User: The target is a transcriptional repressor from Dermacoccus: MLATRGALARPGASGDDGGVGEAKSRVEAAVERLRAAGERLTPGRRAVIEVLDADSRHLDAEAIATAVADLEPGVHRATIYRSLQALVDKGIVRHTHVPGGATIYHLASLEQLCAAGDDAAEDAHSGHAGHGHAHLQCVRCERFTDVAVEEFTPLVARIRELTGFSVDAQHAALLGVCAECAARKADEDDV

The starting design is an 87-residue minibinder: SGVDADKAFAAGQELRKDAKTKEDRLLRLQFAHMAYEEAHMELYIEKAESRGEEAEEVERKIREVEREMREAEREMERLKERLRRGQ

Folding the sequences together gives this model.
């Protein structure tokens, strides 16, 4: 079992067993992270994780509560909110604040859930957890697209200069029209 | 979590004051709405732990927060519409 240095065509890409774990589902990674933090996997917490994993869209707290109620009828809204807060505190669920809309939530990426050496909460000030992403939301279809937060650095600096406000691009969304909707709008322009 | 719903709601009300520009107002409304969302979740948690007259008071606070959330959303939507058209 020799983690190879013989893959000359791919130096540093693979062949080195330097702490890279097996691929796992996001649900499995989330549950493992929760247990590593000393937390129990309650029915409410499991239901929230499953709802966020199953839905390709970001959900606000009310949508999560509705979906969890369908999945686990015995879980009250207060329990859902406590579960959501606990998962956010542990960095398992992340959130984004959308202008004109409710805060939306999603599971941390598999890379974030499995990352070794990173702060488990991933809400630390450092940003060592891979810089993070800003979010773009289409006003037509409401889908999100992620952009590296570094692309927003000049804008954040300018807003601070103009207003004194320190924007956290990782927790904000910018509104626009995605390419798919822009193409459809050209065909469906019925004013 | 230790967040006091009354304090979160009050922070939201304070954030909405004295906006200097349309951009500042939109940003302040967004943060006020975030504070209202936090108050809303905490009040629901508090409601589950409350009984009788206390629970009725919490219920009234939930309705007040929900009204303020809807109003902030409407105002933000109006501001966003103006920004879209000002292109």
């Amino acid at each position: 079992m020799l983690a190879t240095r013989g893959a000359l065509a791919r130096p540093g890409a693979s062949g080195d067993d330097g702490g890279v774990g097996e691929a796992k589902s996001r649900v499995e990674a989330a549950v493992e992270r929760l247990r590593a933090a000393g937390e129990r996997l309650t029915p409410g917490r499991r239901a929230v994780i499953e709802v966020l994993d199953a839905d390709s869209r970001h959900l606000d707290a009310e949508a999560i509560a509705t979906a969890v109620a369908d999945l686990e009828p015995g879980v009250h809204r207060a329990t859902i909110y406590r579960s959501l807060q606990a998962l956010v505190d542990k960095g398992i669920v992340r959130h984004t604040h959308v202008p004109g809309g409710a805060t939306i939530y999603h599971l941390a990426s598999l890379e974030q859930l499995c990352a070794a050496g990173d702060d488990a909460a991933e809400d630390a000030h450092s940003g060592h957890a891979g810089h993070g992403h800003a979010h773009l939301q289409c006003v037509r279809c409401e889908r999100f697209t992620d952009v590296a937060v570094e692309e927003f650095t000049p804008l954040v600096a300018r807003i601070r200069e103009l207003t004194g406000f320190s924007v956290d691009a990782q927790h904000a969304a910018l509104l626009g029209v995605c390419a798919e909707c822009a193409a459809r709008k050209a065909d469906e322009d019925d004013v | 979590s230790g967040v006091d719903a009354d304090k979160a709601f009050a922070a939201g009300q304070e954030l909405r004051k004295d906006a200097k520009t349309k951009e500042d107002r939109l940003l302040r409304l967004q943060f006020a709405h975030m504070a209202y969302e936090e108050a809303h979740m905490e009040l629901y948690i508090e409601k589950a732990e409350s009984r009788g007259e206390e629970a009725e008071e919490v219920e009234r606070k939930i309705r007040e927060v929900e009204r303020e959330m809807r109003e902030a959303e409407r105002e933000m939507e109006r501001l966003k519409e103006r920004l879209r058209r000002g292109q």

How does it sit?

Reply: Mainly along its second helix. Binder Gln30, His33 and Met34 rest against target Pro99, Ala102 and His97, respectively, and binder Glu37 hydrogen-bonds to the backbone and side chain of target Thr103. Further along, binder Met41, Tyr44 and Ile45 gather around target Tyr81, while binder Glu49 forms a salt bridge with target Arg82. All structures and outcomes here are computed predictions, so real binding may differ.

User: What happens on changing the binder's histidine 40 to leucine and glutamate 49 to glutamine?

Reply: Predicted affinity decreases, so the start remains the current lead. The variant cannot be placed reliably on the target. His40 only grazes target Glu62 and Tyr81, whereas neutral glutamine gives up the salt bridge to target Arg82. That loss may matter, but the swaps aren't separated.

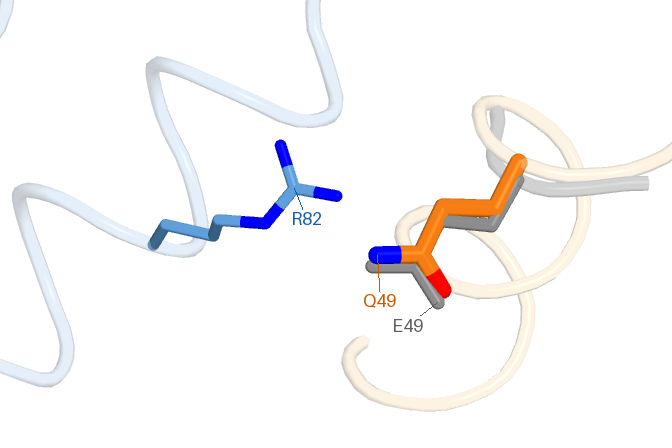
Glutamate 49 to glutamine, overlaid on the earlier pose, with the old side chain gray, the new one orange and target Arg82 blue. Here and below, any dashes link polar atoms that lie close in one sampled model; a bond that most other predictions lack is treated as absent in the text.

User: And methionine 34 to isoleucine with tyrosine 44 to tryptophan?

Reply: This variant ranks higher and becomes the current lead. Ile34 keeps target His97 and adds Phe165, while binder Phe31 gains target Val167. Trp44 lies against target Arg77 and Tyr81 as tyrosine does, and its broader ring may suit their flat groups better. Either swap could be responsible.

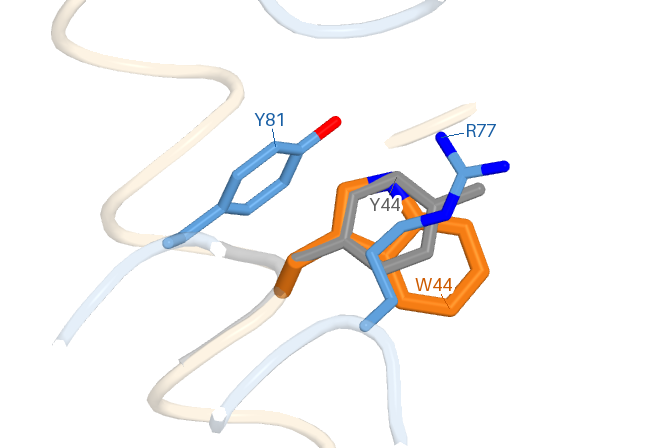
Tyrosine 44 to tryptophan beside target Arg77 and Tyr81, with the old binder overlaid on the new pose.

User: How about glutamate 38 to lysine and histidine 40 to tyrosine?

Reply: The ranking hardly moves, and neither swap is kept. Position 38 loses its contact with target Phe165, and position 40 goes from resting on target Glu62 to merely brushing Glu62, Arg77 and Tyr81. Binder Gln30 also leaves target Leu174. The contacts don't explain why these losses cost so little.

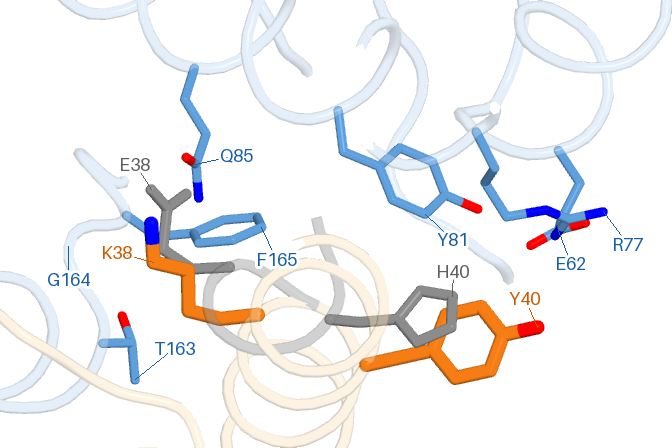
Histidine 40 to tyrosine and glutamate 38 to lysine, with target Glu62, Arg77, Tyr81 and Phe165.

User: What about alanine 11 to aspartate and glutamate 37 to aspartate?

Reply: The pair ranks lower and is dropped. Asp37, one carbon shorter, loses the hydrogen bonds to target Thr103, plausibly for lack of reach. Asp11 loses alanine's faint touch on target Thr163. The binder also shifts, giving up contacts with target Leu155 and Leu174.

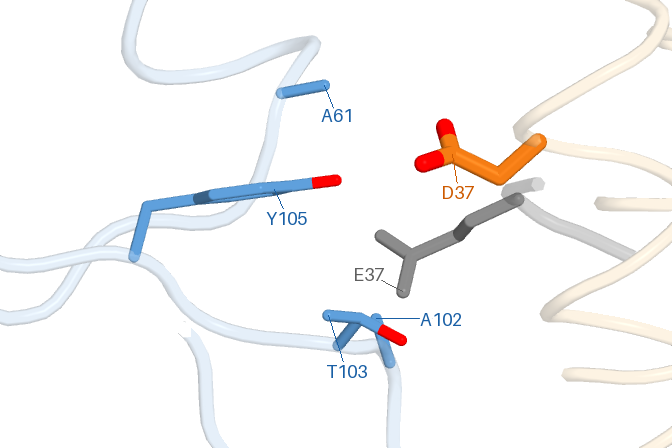
Glutamate 37 to aspartate near target Ala61, Ala102, Thr103 and Tyr105.

User: Suppose glutamate 38 to lysine comes with leucine 43 to tyrosine?

Reply: Predicted affinity increases, and both swaps join the current lead. Lys38 lies against target Phe165, like the glutamate it replaces, and neither residue at 43 holds a lasting contact. Elsewhere, binder Met41 gains target Tyr105, and binder Glu66 is no longer close to the like-charged target Glu62. The benefit may therefore be indirect, and neither swap can claim it alone.

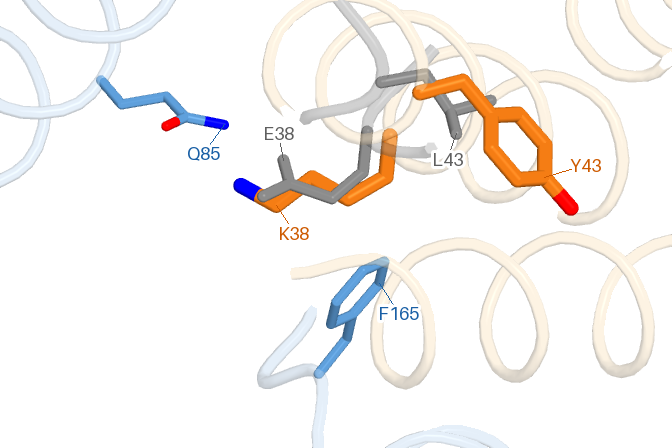
Glutamate 38 to lysine and leucine 43 to tyrosine, with target Gln85 and Phe165.

User: What does lysine 22 to alanine do?

Reply: It leaves predicted affinity about level, so Lys22 stays. Neither side chain engages the target steadily, which probably explains the indifference.

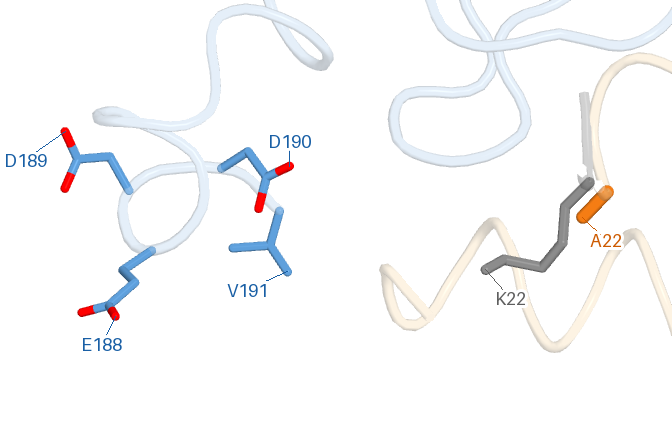
Lysine 22 to alanine, with target Glu188, Asp189, Asp190 and Val191.

User: And glutamine 30 to glutamate with lysine 38 to leucine?

Reply: That ranks far lower and is discarded. In the current lead, Gln30 meets target Leu174 and Lys38 meets target Phe165, but the variant has no dependable placement. Burying a negative charge beside a leucine could be costly, though the swap at 38 may contribute too.

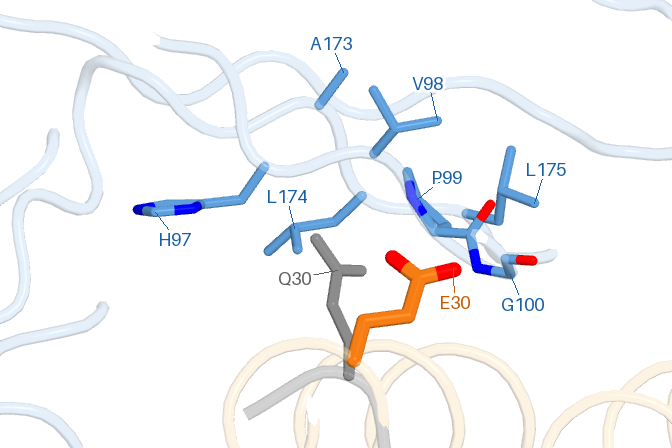
Glutamine 30 to glutamate, overlaid on the earlier pose, near target Gly100, Leu174 and Leu175.

User: How do leucine 26 to isoleucine and tryptophan 44 to aspartate fare?

Reply: Predicted affinity decreases sharply, and the current lead stands. No convincing bound arrangement emerges. Aspartate might seem a partner for target Arg77, but it removes the large ring covering that residue and target Tyr81. Isoleucine's different branching might also disturb position 26's fit against target Leu175.

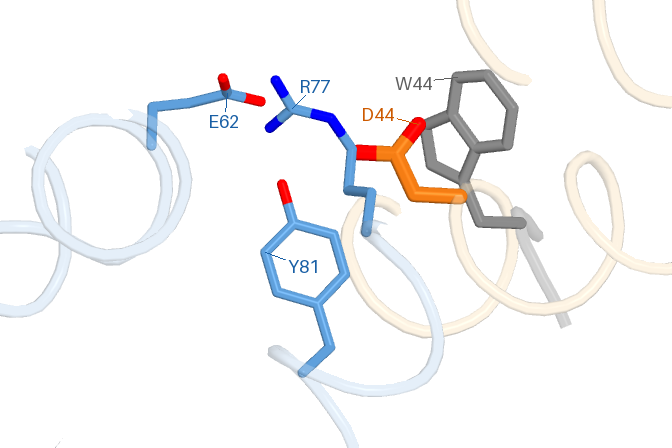
Tryptophan 44 to aspartate beside target Glu62, Arg77 and Tyr81.

User: What about glutamine 30 to phenylalanine and alanine 48 to proline?

Reply: The variant ranks about the same and isn't adopted. Phe30 keeps target Leu174 and spreads onto His97, Val98, Pro99 and Ala172. Pro48 loses alanine's light contact with target Ala78, binder Leu15 leaves target Ile159, and the salt bridge to target Arg82 disappears. Since proline tends to disrupt helices, a gain and a loss may be cancelling.

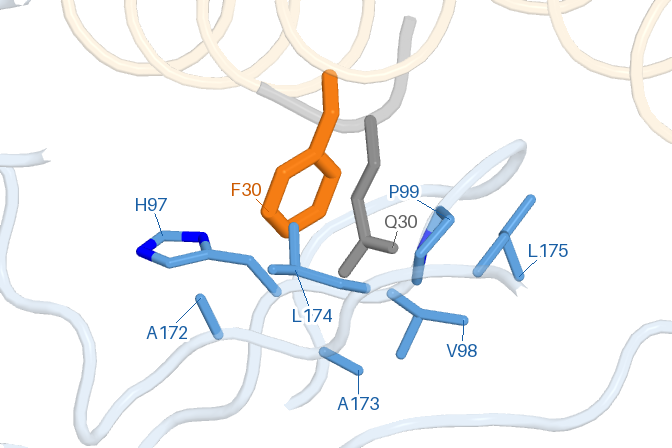
Glutamine 30 to phenylalanine among target His97, Val98, Pro99, Ala172 and Leu174.

User: And methionine 41 to serine?

Reply: This single swap ranks much lower, so Met41 stays. Methionine nestles against target Tyr81 and Tyr105, whereas with serine the binder's position is uncertain. A small polar side chain probably cannot fill the space by those rings.

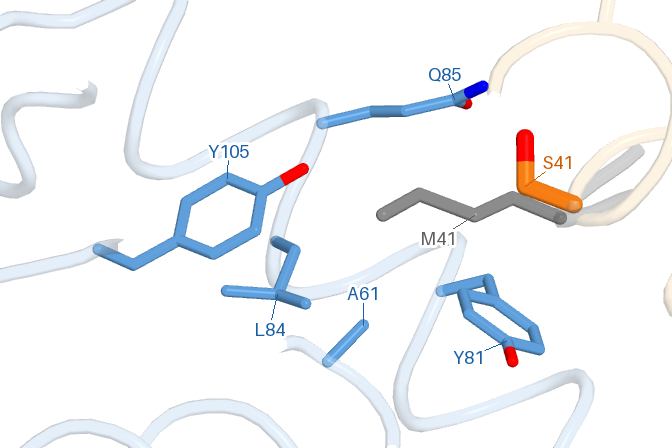
Methionine 41 to serine near target Tyr81, Leu84 and Tyr105.

User: What about methionine 41 to phenylalanine?

Reply: Predicted affinity again decreases steeply, and methionine is retained. There is no trustworthy placement here either, so hydrophobicity alone seems insufficient. Together, the two swaps suggest that the space beside the target's tyrosines suits a long, flexible, nonpolar chain.

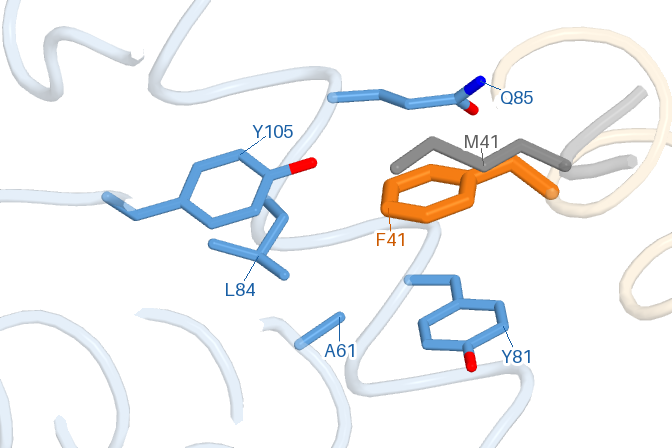
Methionine 41 to phenylalanine near target Tyr81, Leu84 and Tyr105.

User: What happens with glutamate 14 to isoleucine?

Reply: It ranks higher and becomes the current lead. Glu14, on the first helix, forms a salt bridge with target Arg158 and touches Leu162. Isoleucine gives up the bridge but contacts both Ile159 and Leu162 on the target. Binder Lys7, Ala11 and Leu15 also gain target Gly164, Phe165 and Leu155, respectively. A nonpolar residue apparently helps this helix settle onto a hydrophobic patch.

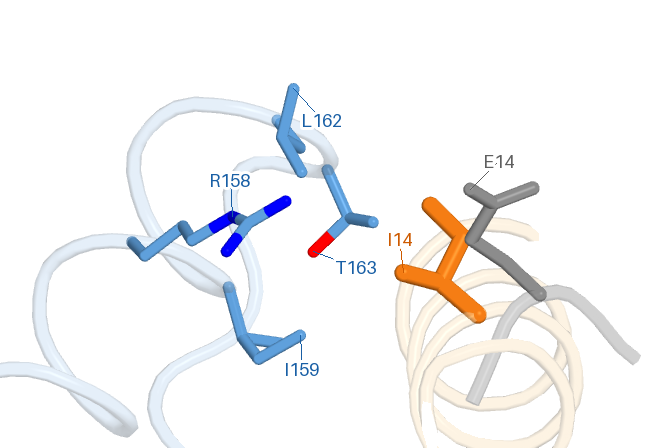
Glutamate 14 to isoleucine beside target Arg158, Ile159, Leu162 and Thr163.

User: And lysine 7 to arginine with glutamate 42 to glutamine?

Reply: Predicted affinity increases, and both swaps are carried forward. Arg7 keeps target Gly164 but loses Thr163, and position 42 trades its hydrogen bond to target Gln85 for a glancing contact. Those changes don't explain the gain. It may arise at binder Gln30, which moves its hydrogen bond from the backbone of target Ala173 to that of Leu175 and settles against Gly100 and Leu175. Meanwhile, contacts with target Val139 and Arg140 are lost.

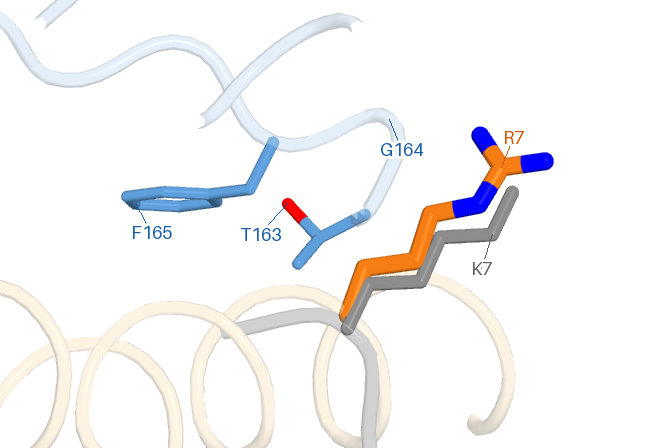
Lysine 7 to arginine near target Thr163, Gly164 and Phe165.

User: How about leucine 27 to methionine and alanine 35 to phenylalanine?

Reply: The pair ranks far lower and is set aside. Met27 keeps target Leu174 but loses Phe152. Phe35 reaches beyond target Phe165 to Ile159 and Val167, yet binder Arg7, Ala10 and Ala11 all lose contacts. The bulky ring may wedge the first helix away, though its effect isn't isolated.

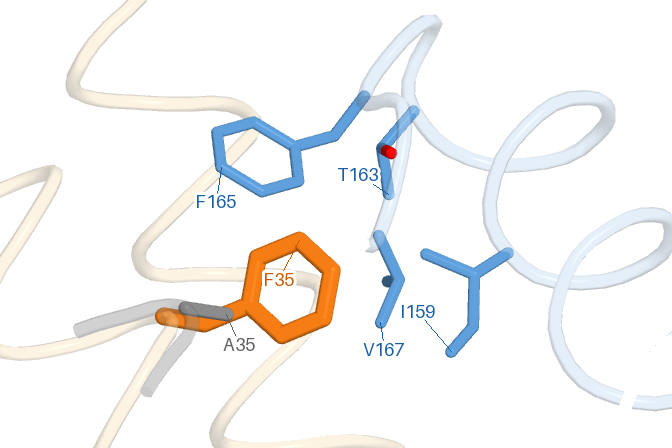
Alanine 35 to phenylalanine among target Ile159, Thr163, Phe165 and Val167.

User: And glutamate 23 to aspartate with leucine 27 to phenylalanine?

Reply: Predicted affinity decreases greatly, leaving the current lead unchanged. The shorter Asp23 loses target Val177, while Phe27 meets target Phe152 and Leu174, as leucine does. Binder Gln30 loses its packing and hydrogen bond with target Gly100, although binder Gln42 gains a hydrogen bond to target Gln85. Less reach at 23 or more bulk at 27 could be to blame.

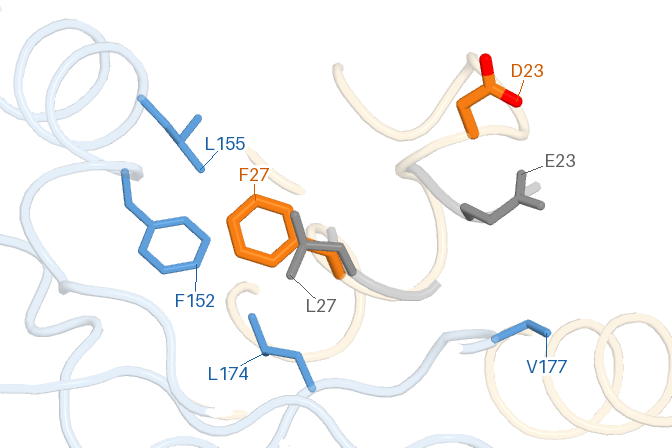
Leucine 27 to phenylalanine and glutamate 23 to aspartate, with target Phe152, Leu155, Leu174 and Val177.

User: Which design is best overall?

Reply: The current lead, which ranks far higher than the start and has a confidently predicted interface: SGVDADRAFAAGQILRKDAKTKEDRLLRLQFAHIAYEKAHMQYWIEKAESRGEEAEEVERKIREVEREMREAEREMERLKERLRRGQ

It carries lysine 7 to arginine, glutamate 14 to isoleucine, methionine 34 to isoleucine, glutamate 38 to lysine, glutamate 42 to glutamine, leucine 43 to tyrosine and tyrosine 44 to tryptophan.

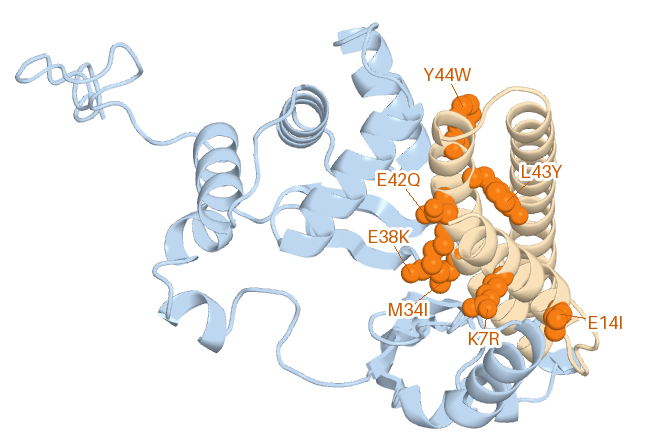
The final complex, with the target pale blue, the binder pale orange and side chains that differ from the start as orange spheres.

User: So what does this target want from a binder?

Reply: The predictions favor well-fitted nonpolar side chains on two patches. Binder Met41, Trp44 and Ile45 cover the area around target Tyr81, while binder Ile14, Leu15, Leu26, Leu27 and Phe31 cover the surface including target Phe152, Leu155, Ile159, Leu174 and Leu175. Between them, binder Gln30 and Glu37 hydrogen-bond to the target's backbone. Single swaps give the clearest support to flexible methionine at 41 and nonpolar isoleucine at 14.

Paired swaps suggest, less firmly, keeping a large aromatic at 44, glutamate's reach at 23 and 37, leucine at 27 and small residues at 11 and 35, while avoiding negative charge at 30. Extra bulk is no sure gain: phenylalanine at 27, 35 or 41 appears only in variants with much lower predicted affinity.